# Sequence changes in a nanobody directed at a type VI secretion-associated protein

The target is a type VI secretion-associated protein of the BMA_A0400 family from Alphaproteobacteria, or possibly one domain of it.

Target sequence: MTGETGAYGYYGKAPCRGDFLRSGLSPGLVSAWDAAMQALMVAGREALGDRWQSCYLGAPIWRFAISPGVLGPRACAGIMMPSVDKVGRQFPLCLACELDSSGWEAFCALSPLFERLEAAALAMLEDDATPDALDTALAALPPPAPKRPACQARVGDATALVSHGGPDAALAALAAGDPVGIWQTEHAGASRLLVLPDLPGCQEQAAAIFDIDAPVWGRRALQSTTPERAER

Starting nanobody, numbered sequentially along the chain: QLQLVESGGGLVQAGGSLRLSCTASGSAFIMGWFRQGPGKEREFVAYILRNEGITYYADSVKGRFTISRDNAKNTLYLQMNSLKSEDTAVYYCAARLGLNREGEVWGKGTRVTVSS

Here is the predicted structure of the unmutated complex.
């Protein structure tokens, strides 16, 4: 029994408390996530300078899924909300679960649940919010829809697949061999995705995450303006 | 839909003070001020969260400007002291129900002119 597959938990800050909120996520995941968010925020402060405050406080909620071997031995999928604690110290609130799947499959499995996770995170901004209310909201969620393995076979040079999860699940299964981090938000009627093999951490990626008006998201956004990759 | 009405703009001498007000039609999680000077892009001035103890300021105004809010009246204030000519701008009230700028609403602005 893999025990905690499909159990939702949280880690981060909310205005209702002065301490970090933490429940239901493995200690190794929390440690890796904490380090990843600290590095991302450092990169964001460097990239955005005097604009950091307005960008961070105006940044959208991001949906994410991250392959096994990056934050720990399992995939991790959920949402990240830029947030603050009771005294205004900044750190995101993460609501997530661990899955025995690829990153692509984890993203598909959470797809029907992202809106409810976002609503649960946003409820933590209300004056009467409590961690107990967050615990209750997460306990009411169904587990992520399990994706049945696609059966596949070679037919000449073609691959034939059978998937009971529909064509998106079949395509996710074909992509499952490569490590991936998927970050997605909605803005102005469009989906914005950041797709990379690991965690976001360089200045350009931090700006893409925290600055809703980052140049990369404009009509000519697919041109890179940073030729050198930061160490990972 | 949330509506915002600014007031309090005017002409003031450098080194002087001015207080801006913004009345909202309802409650907002975050309220703030932005400004747009001649020939410039709109820039952040200050935010205040519903918890009146949590504020954020642009570096250019720290120590001179004070943001506050009266949640019972849904009213936002900006006390501007030690005004400089660089503070000449149209000042806009902004508000959001949450931390997502996509839901942000804006007032029509109030003009502040700082003469030397």
């Amino acid at each position: 029994m893999t025990g905690e597959t499909g159990a939702y938990g949280y880690y981060g800050k909310a205005p209702c408390r002065g301490d970090f909120l933490r429940s239901g996520l493995s200690p190794g995941l929390v440690s890796a996530w904490d380090a990843a968010m600290q590095a991302l925020m450092v990169a964001g402060r460097e990239a955005l300078g005097d604009r950091w405050q307005s960008c961070y406080l105006g940044a959208p909620i991001w949906r994410f899924a991250i392959s096994p071997g990056v934050l720990g031995p399992r995939a991790c999928a959920g949402i990240m909300m830029p947030s603050v604690d009771k005294v205004g110290r900044q750190f995101p609130l993460c609501l997530a679960c661990e899955l025995d799947s690829s990153g692509w499959e984890a993203f598909c499995a959470l797809s029907p649940l992202f809106e409810r996770l976002e609503a649960a995170a946003l409820a933590m901004l209300e004056d009467d919010a409590t961690p107990d209310a967050l615990d209750t909201a997460l306990a009411a969620l169904p587990p992520p829809a399990p994706k049945r393995p696609a059966c596949q076979a070679r037919v000449g040079d073609a691959t034939a697949l059978v998937s009971h999860g529909g064509p998106d699940a079949a395509l996710a299964a074909l992509a499952a061999g490569d490590p991936v981090g998927i970050w997605q938000t909605e803005h102005a009627g469009a989906s914005r995705l950041l797709v990379l093999p690991d965690l976001p951490g360089c200045q350009e990626q931090a700006a893409a995450i925290f600055d809703i008006d980052a140049p990369v998201w404009g009509r000519r956004a697919l041109q890179s303006t940073t030729p050198e990759r930061a160490e990972r | 839909q949330l509506q915002l009405v600014e007031s309090g703009g005017g002409l003031v001498q450098a080194g002087g003070s001015l207080r801006l007000s913004c009345t909202a039609s309802g409650s907002a999680f975050i309220m703030g001020w932005f400004r747009q000077g001649p020939g410039k892009e709109r820039e952040f001035v200050a935010y205040i969260l519903r918890n009146e103890g949590i504020t954020y300021y642009a570096d250019s105004v720290k120590g001179r400007f004070t943001i506050s809010r009266d949640n019972a009246k849904n009213t936002l204030y900006l006390q501007m002291n030690s005004l400089k000519s660089e503070d000449t701008a149209v000042y806009y009230c902004a508000a959001r129900l949450g931390l997502n700028r996509e839901g942000e609403v804006w007032g029509k602005g109030t003009r502040v002119t700082v003469s030397s």

Nothing was measured in the laboratory; all structures and effects on binding are computed predictions.

## E102→H

The first candidate, E102→H, is predicted to be tolerated, ranking level with the starting design, which remains the reference. Neither glutamate nor histidine holds a steady contact with the target. Elsewhere, binder Y56 gains packing against target G88 and binder N100 against target P60, without evident benefit.

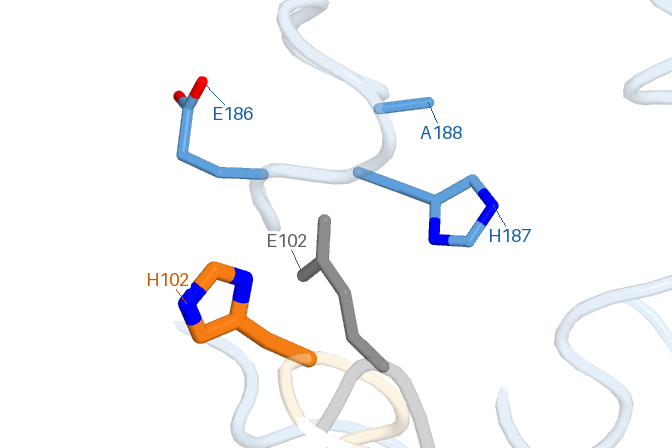
E102→H near target E186, H187 and A188, with the old side chain in gray, the new one in orange and target residues in blue. The close-ups each come from a single predicted structure, whose polar contacts are dashed; the text goes by what most predictions agree on, which may be fewer bonds.

## Y56→W

Y56→W is also predicted to be tolerated, with no net gain, and is not kept. The tyrosine lies against target Q53 and L57 and hydrogen-bonds to the backbone of G88. Tryptophan extends the packing to target V84 and G88 and hydrogen-bonds to Q53 instead. The two aromatic residues appear to offer comparable ways of covering this patch.

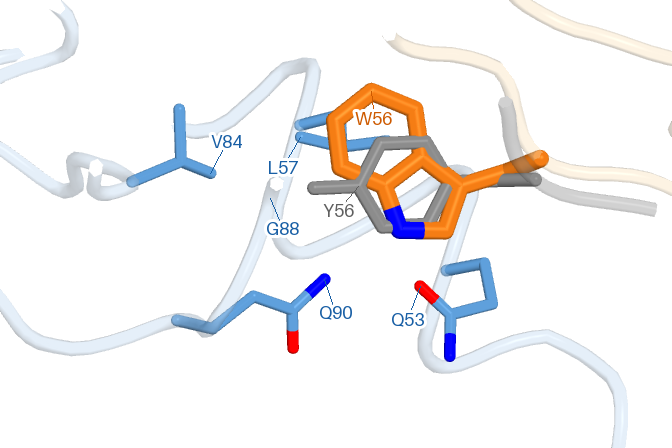
Y56→W among target Q53, L57, V84, G88 and Q90.

## Y47→R/R101→S

Together, Y47→R/R101→S are predicted to be severely damaging. In the reference, Y47 rests on the target helix at S54 and L57, while R101 only grazes target I212. The candidate cannot be placed reliably on the target, so its contacts are unknown. Replacing an aromatic ring with a charge beside a leucine is a plausible cause, but the two changes are not tested separately.

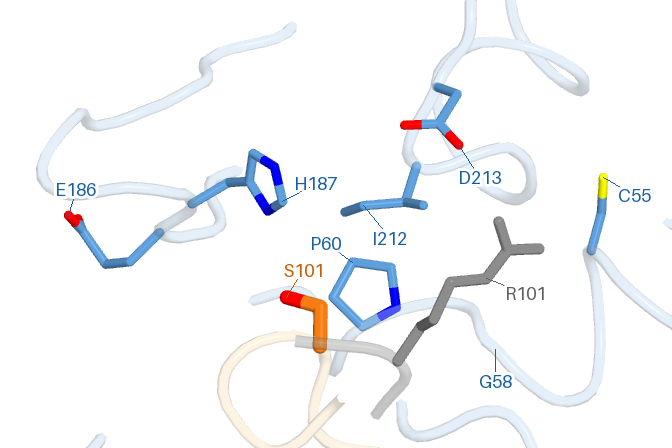
The R101→S change, with target residues including P60, H187 and I212.

## G98→L

The prediction for G98→L is neutral: the change is tolerated and the reference stands. Glycine makes marginal contact with target L125, whereas leucine settles against target L122. There seems to be room for a larger residue, although the added hydrophobic contact brings no clear advantage.

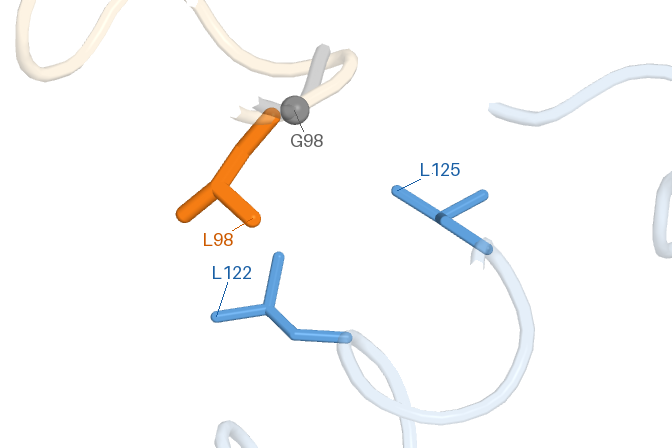
G98→L beside target L122 and L125.

## F29→V

F29→V is predicted to be damaging and is dropped. Phenylalanine spans target P15 and L125, but valine reaches only L125. The loss of packing between the ring and the proline probably accounts for the decline, suggesting that reach matters here as well as hydrophobicity.

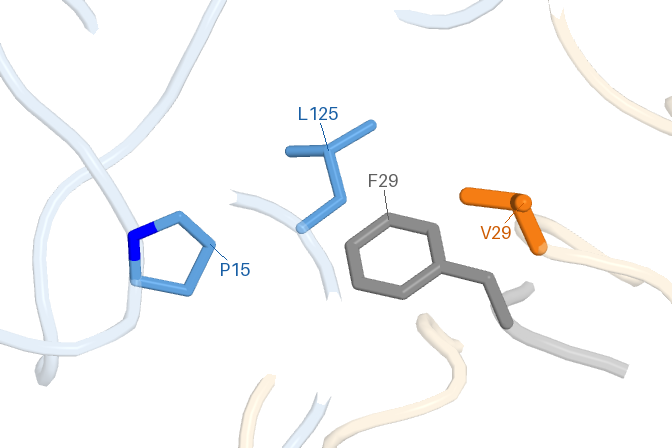
F29→V with target P15 and L125.

## N100→G

N100→G is predicted to be strongly advantageous, and this candidate becomes the reference. Asparagine has no stable partner on the target, while glycine forms a backbone-to-backbone hydrogen bond with target I61. With no side chain and a wider range of backbone angles, glycine may let the binder loop approach this target loop more closely.

Other contacts change too. Binder L99 now meets target S83, binder Y56 packs against target G88, and binder E102 hydrogen-bonds to target H187, while binder I30 loses contact with target L57.

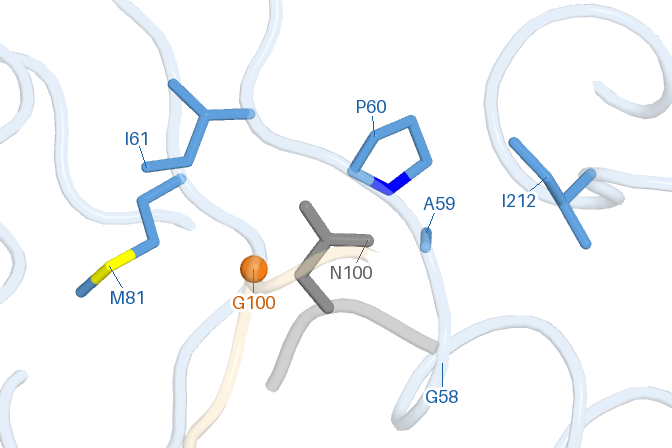
N100→G near target G58, A59, P60 and I61.

## R96→Y/G100→A

Against the new reference, R96→Y/G100→A is predicted to be highly damaging. R96 lies against target G58, but the tyrosine finds no lasting contact. Alanine touches target P60 and lacks glycine's backbone bond to I61.

Binder N51 and E102 also lose their hydrogen bonds to target K86 and H187, respectively. Binder L99 trades target L57 for M81, and binder R101 gains contact with target I212. Even a methyl group at position 100 may obstruct the close approach, although the change at 96 could also be responsible.

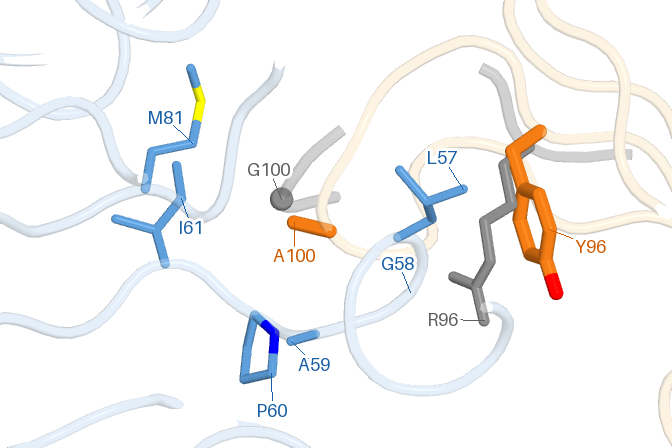
R96→Y/G100→A alongside target L57 through I61 and M81.

## I54→Y

A large damaging effect is predicted for I54→Y. Both side chains sit against V87 and G88 in a target loop, so the contacts do not explain the result. The longer, more polar tyrosine may simply fit less well, and isoleucine is retained.

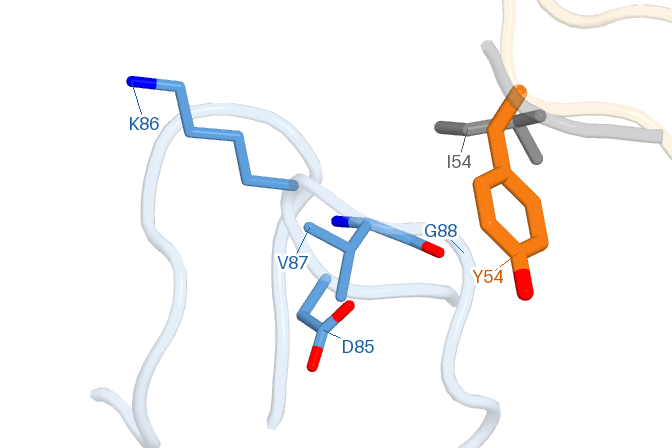
I54→Y beside target D85, K86, V87 and G88.

## L99→E/G100→P

The L99→E/G100→P pair is predicted to be severely damaging. Leucine contacts target L57, S83 and L125, whereas glutamate only brushes L122. Proline lies against target E118 and L122, and the backbone bond to I61 is gone. The binder shifts: its I30 regains target L57, but its F44 loses packing with target Q53, its Y56 loses packing with G88, and its E102 no longer bonds to H187.

Either change could be the cause. Glutamate brings a charge to a largely hydrophobic site, and proline restricts the backbone and has no amide hydrogen to donate.

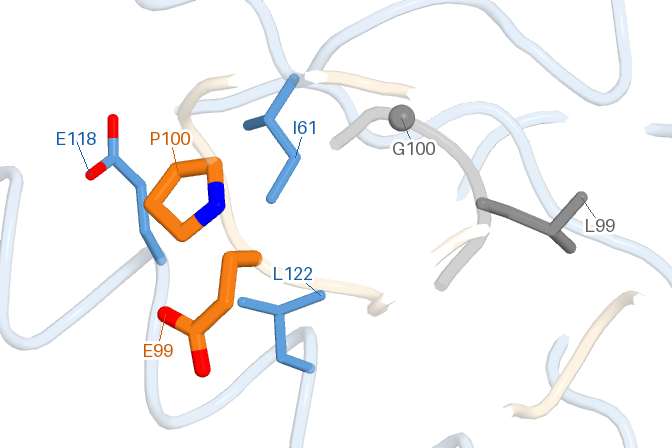
L99→E/G100→P near target I61, E118 and L122, with the old binder superimposed on the new pose.

## E102→D

Shortening the acidic side chain through E102→D is predicted to be tolerated, leaving the reference unchanged. Glutamate rests against target H187 and hydrogen-bonds to both that residue and the backbone of A188. Aspartate keeps none of these contacts steadily. They therefore seem to contribute little overall, perhaps because water can satisfy the same polar groups.

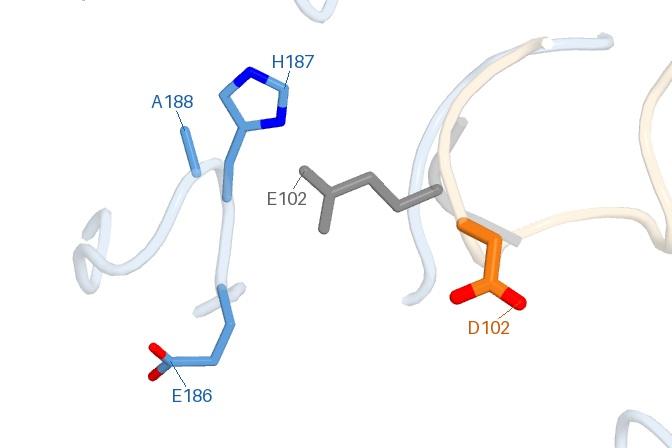
E102→D with target E186, H187 and A188.

## Y47→I/R96→N

For Y47→I/R96→N, the predicted effect is strongly damaging. Isoleucine keeps the tyrosine's partners, target S54 and L57, but asparagine loses the arginine's contact with target G58. Binder L99 parts from target L57 and S83, and binder Y56 loses packing with target G88, while binder R50 gains packing with target D127. The changes appear to loosen neighboring parts of the interface, though their individual shares cannot be assigned.

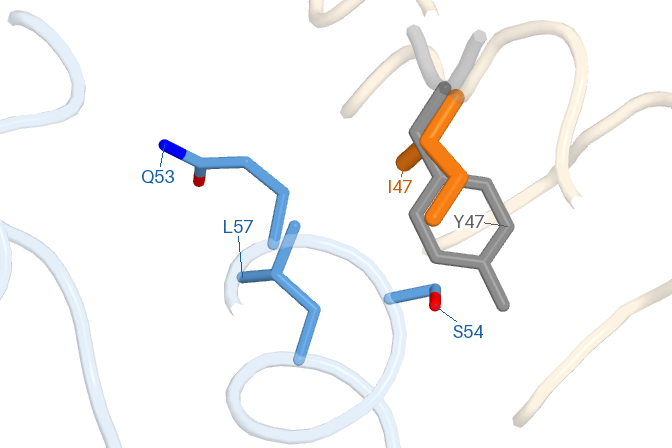
The Y47→I change beside target Q53, S54 and L57.

## G53→D

G53→D is predicted to be advantageous and is carried into the reference. Neither residue makes a persistent contact with the target, so direct interactions offer no explanation. An effect on the binder loop's shape or on overall charge is possible but unproven.

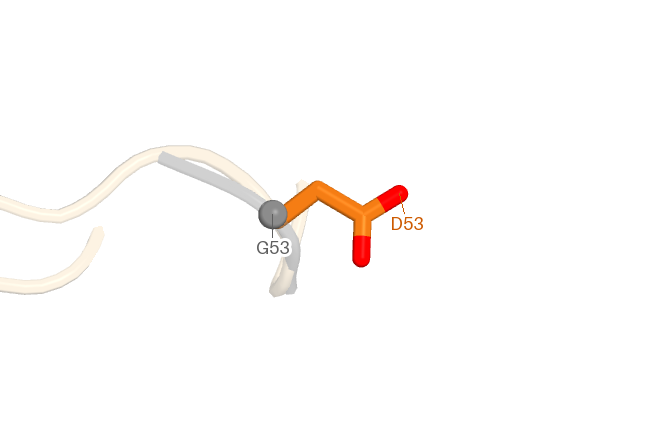
G53→D, with no target residue near enough to be drawn.

## R50→V

R50→V is predicted to be damaging, so arginine stays. It forms a salt bridge with target D127 and a hydrogen bond to the backbone of L125, while valine has no steady contact. A short, nonpolar side chain can supply neither interaction, which likely explains the decline.

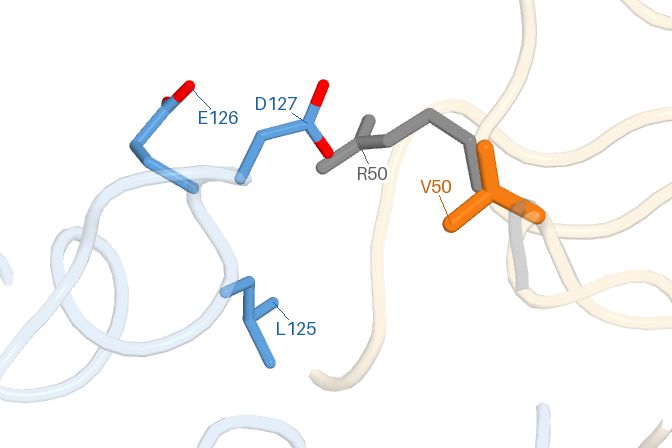
R50→V near target L125, E126 and D127.

## G98→S/E102→D

The combination G98→S/E102→D is predicted to be advantageous, and both changes enter the reference. Serine only skims target L122 and L125, much as glycine skims L125. Aspartate keeps a hydrogen bond to target H187 but gives up glutamate's packing there and its bond to A188.

Nearby, binder R101 gains a salt bridge with target E118, and binder L99 loses target S83. The backbone bond from binder G100 to target I61, no longer steady in the preceding reference, returns. The benefit may thus come from a resettling of the loop. E102→D alone is neutral in an earlier reference, but G98→S is never tested alone, so the gain belongs to the pair.

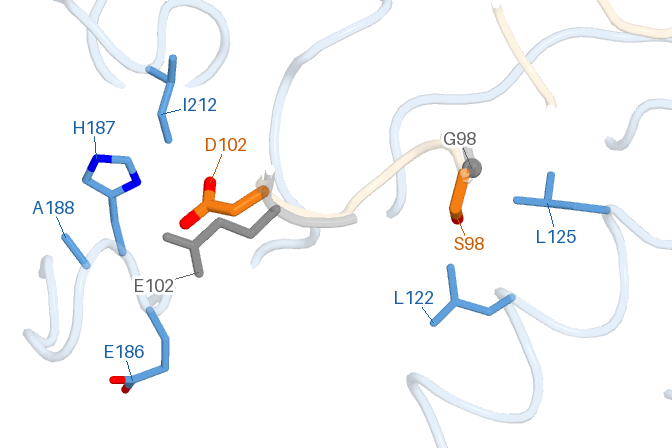
G98→S/E102→D with target residues including L122, L125, H187 and A188.

## The design carrying G53→D/G98→S/N100→G/E102→D

This last reference is the best design overall. It is predicted to be far better than the starting nanobody, and its interface is modelled with confidence.

Final sequence: QLQLVESGGGLVQAGGSLRLSCTASGSAFIMGWFRQGPGKEREFVAYILRNEDITYYADSVKGRFTISRDNAKNTLYLQMNSLKSEDTAVYYCAARLSLGRDGEVWGKGTRVTVSS

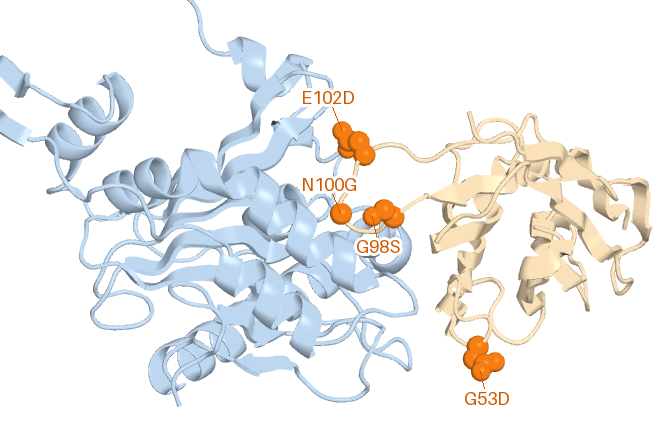
The whole final complex, with the target in pale blue, the binder in pale orange and the side chains that differ from the start as orange spheres.

## What the predictions favor

The predictions favor aromatic and hydrophobic cover for the target helix at Q53, S54 and L57, supplied by binder F34, F44, Y47, Y56 and L99. Position 56 accepts tyrosine or tryptophan. Phenylalanine is preferred to valine at binder position 29, near target L125, and isoleucine to tyrosine at binder position 54, against target V87 and G88.

The clearest gain comes from glycine at binder position 100, whose backbone pairs with target I61. Arginine at binder position 50 complements target D127. Binder R101 similarly meets target E118, and binder N51 bonds to the backbone of target K86, although neither is tested alone. Binder D53 and the S98/D102 pair are also favored, apparently through indirect effects.

The predictions argue against valine at binder positions 29 or 50, tyrosine at 54, and the tested paired changes that replace Y47, R96, L99 or G100. Extra contacts alone, as with binder W56 or L98, bring no predicted gain. This target appears to reward a close backbone fit at I61, with the surrounding hydrophobic packing and charge pairing preserved.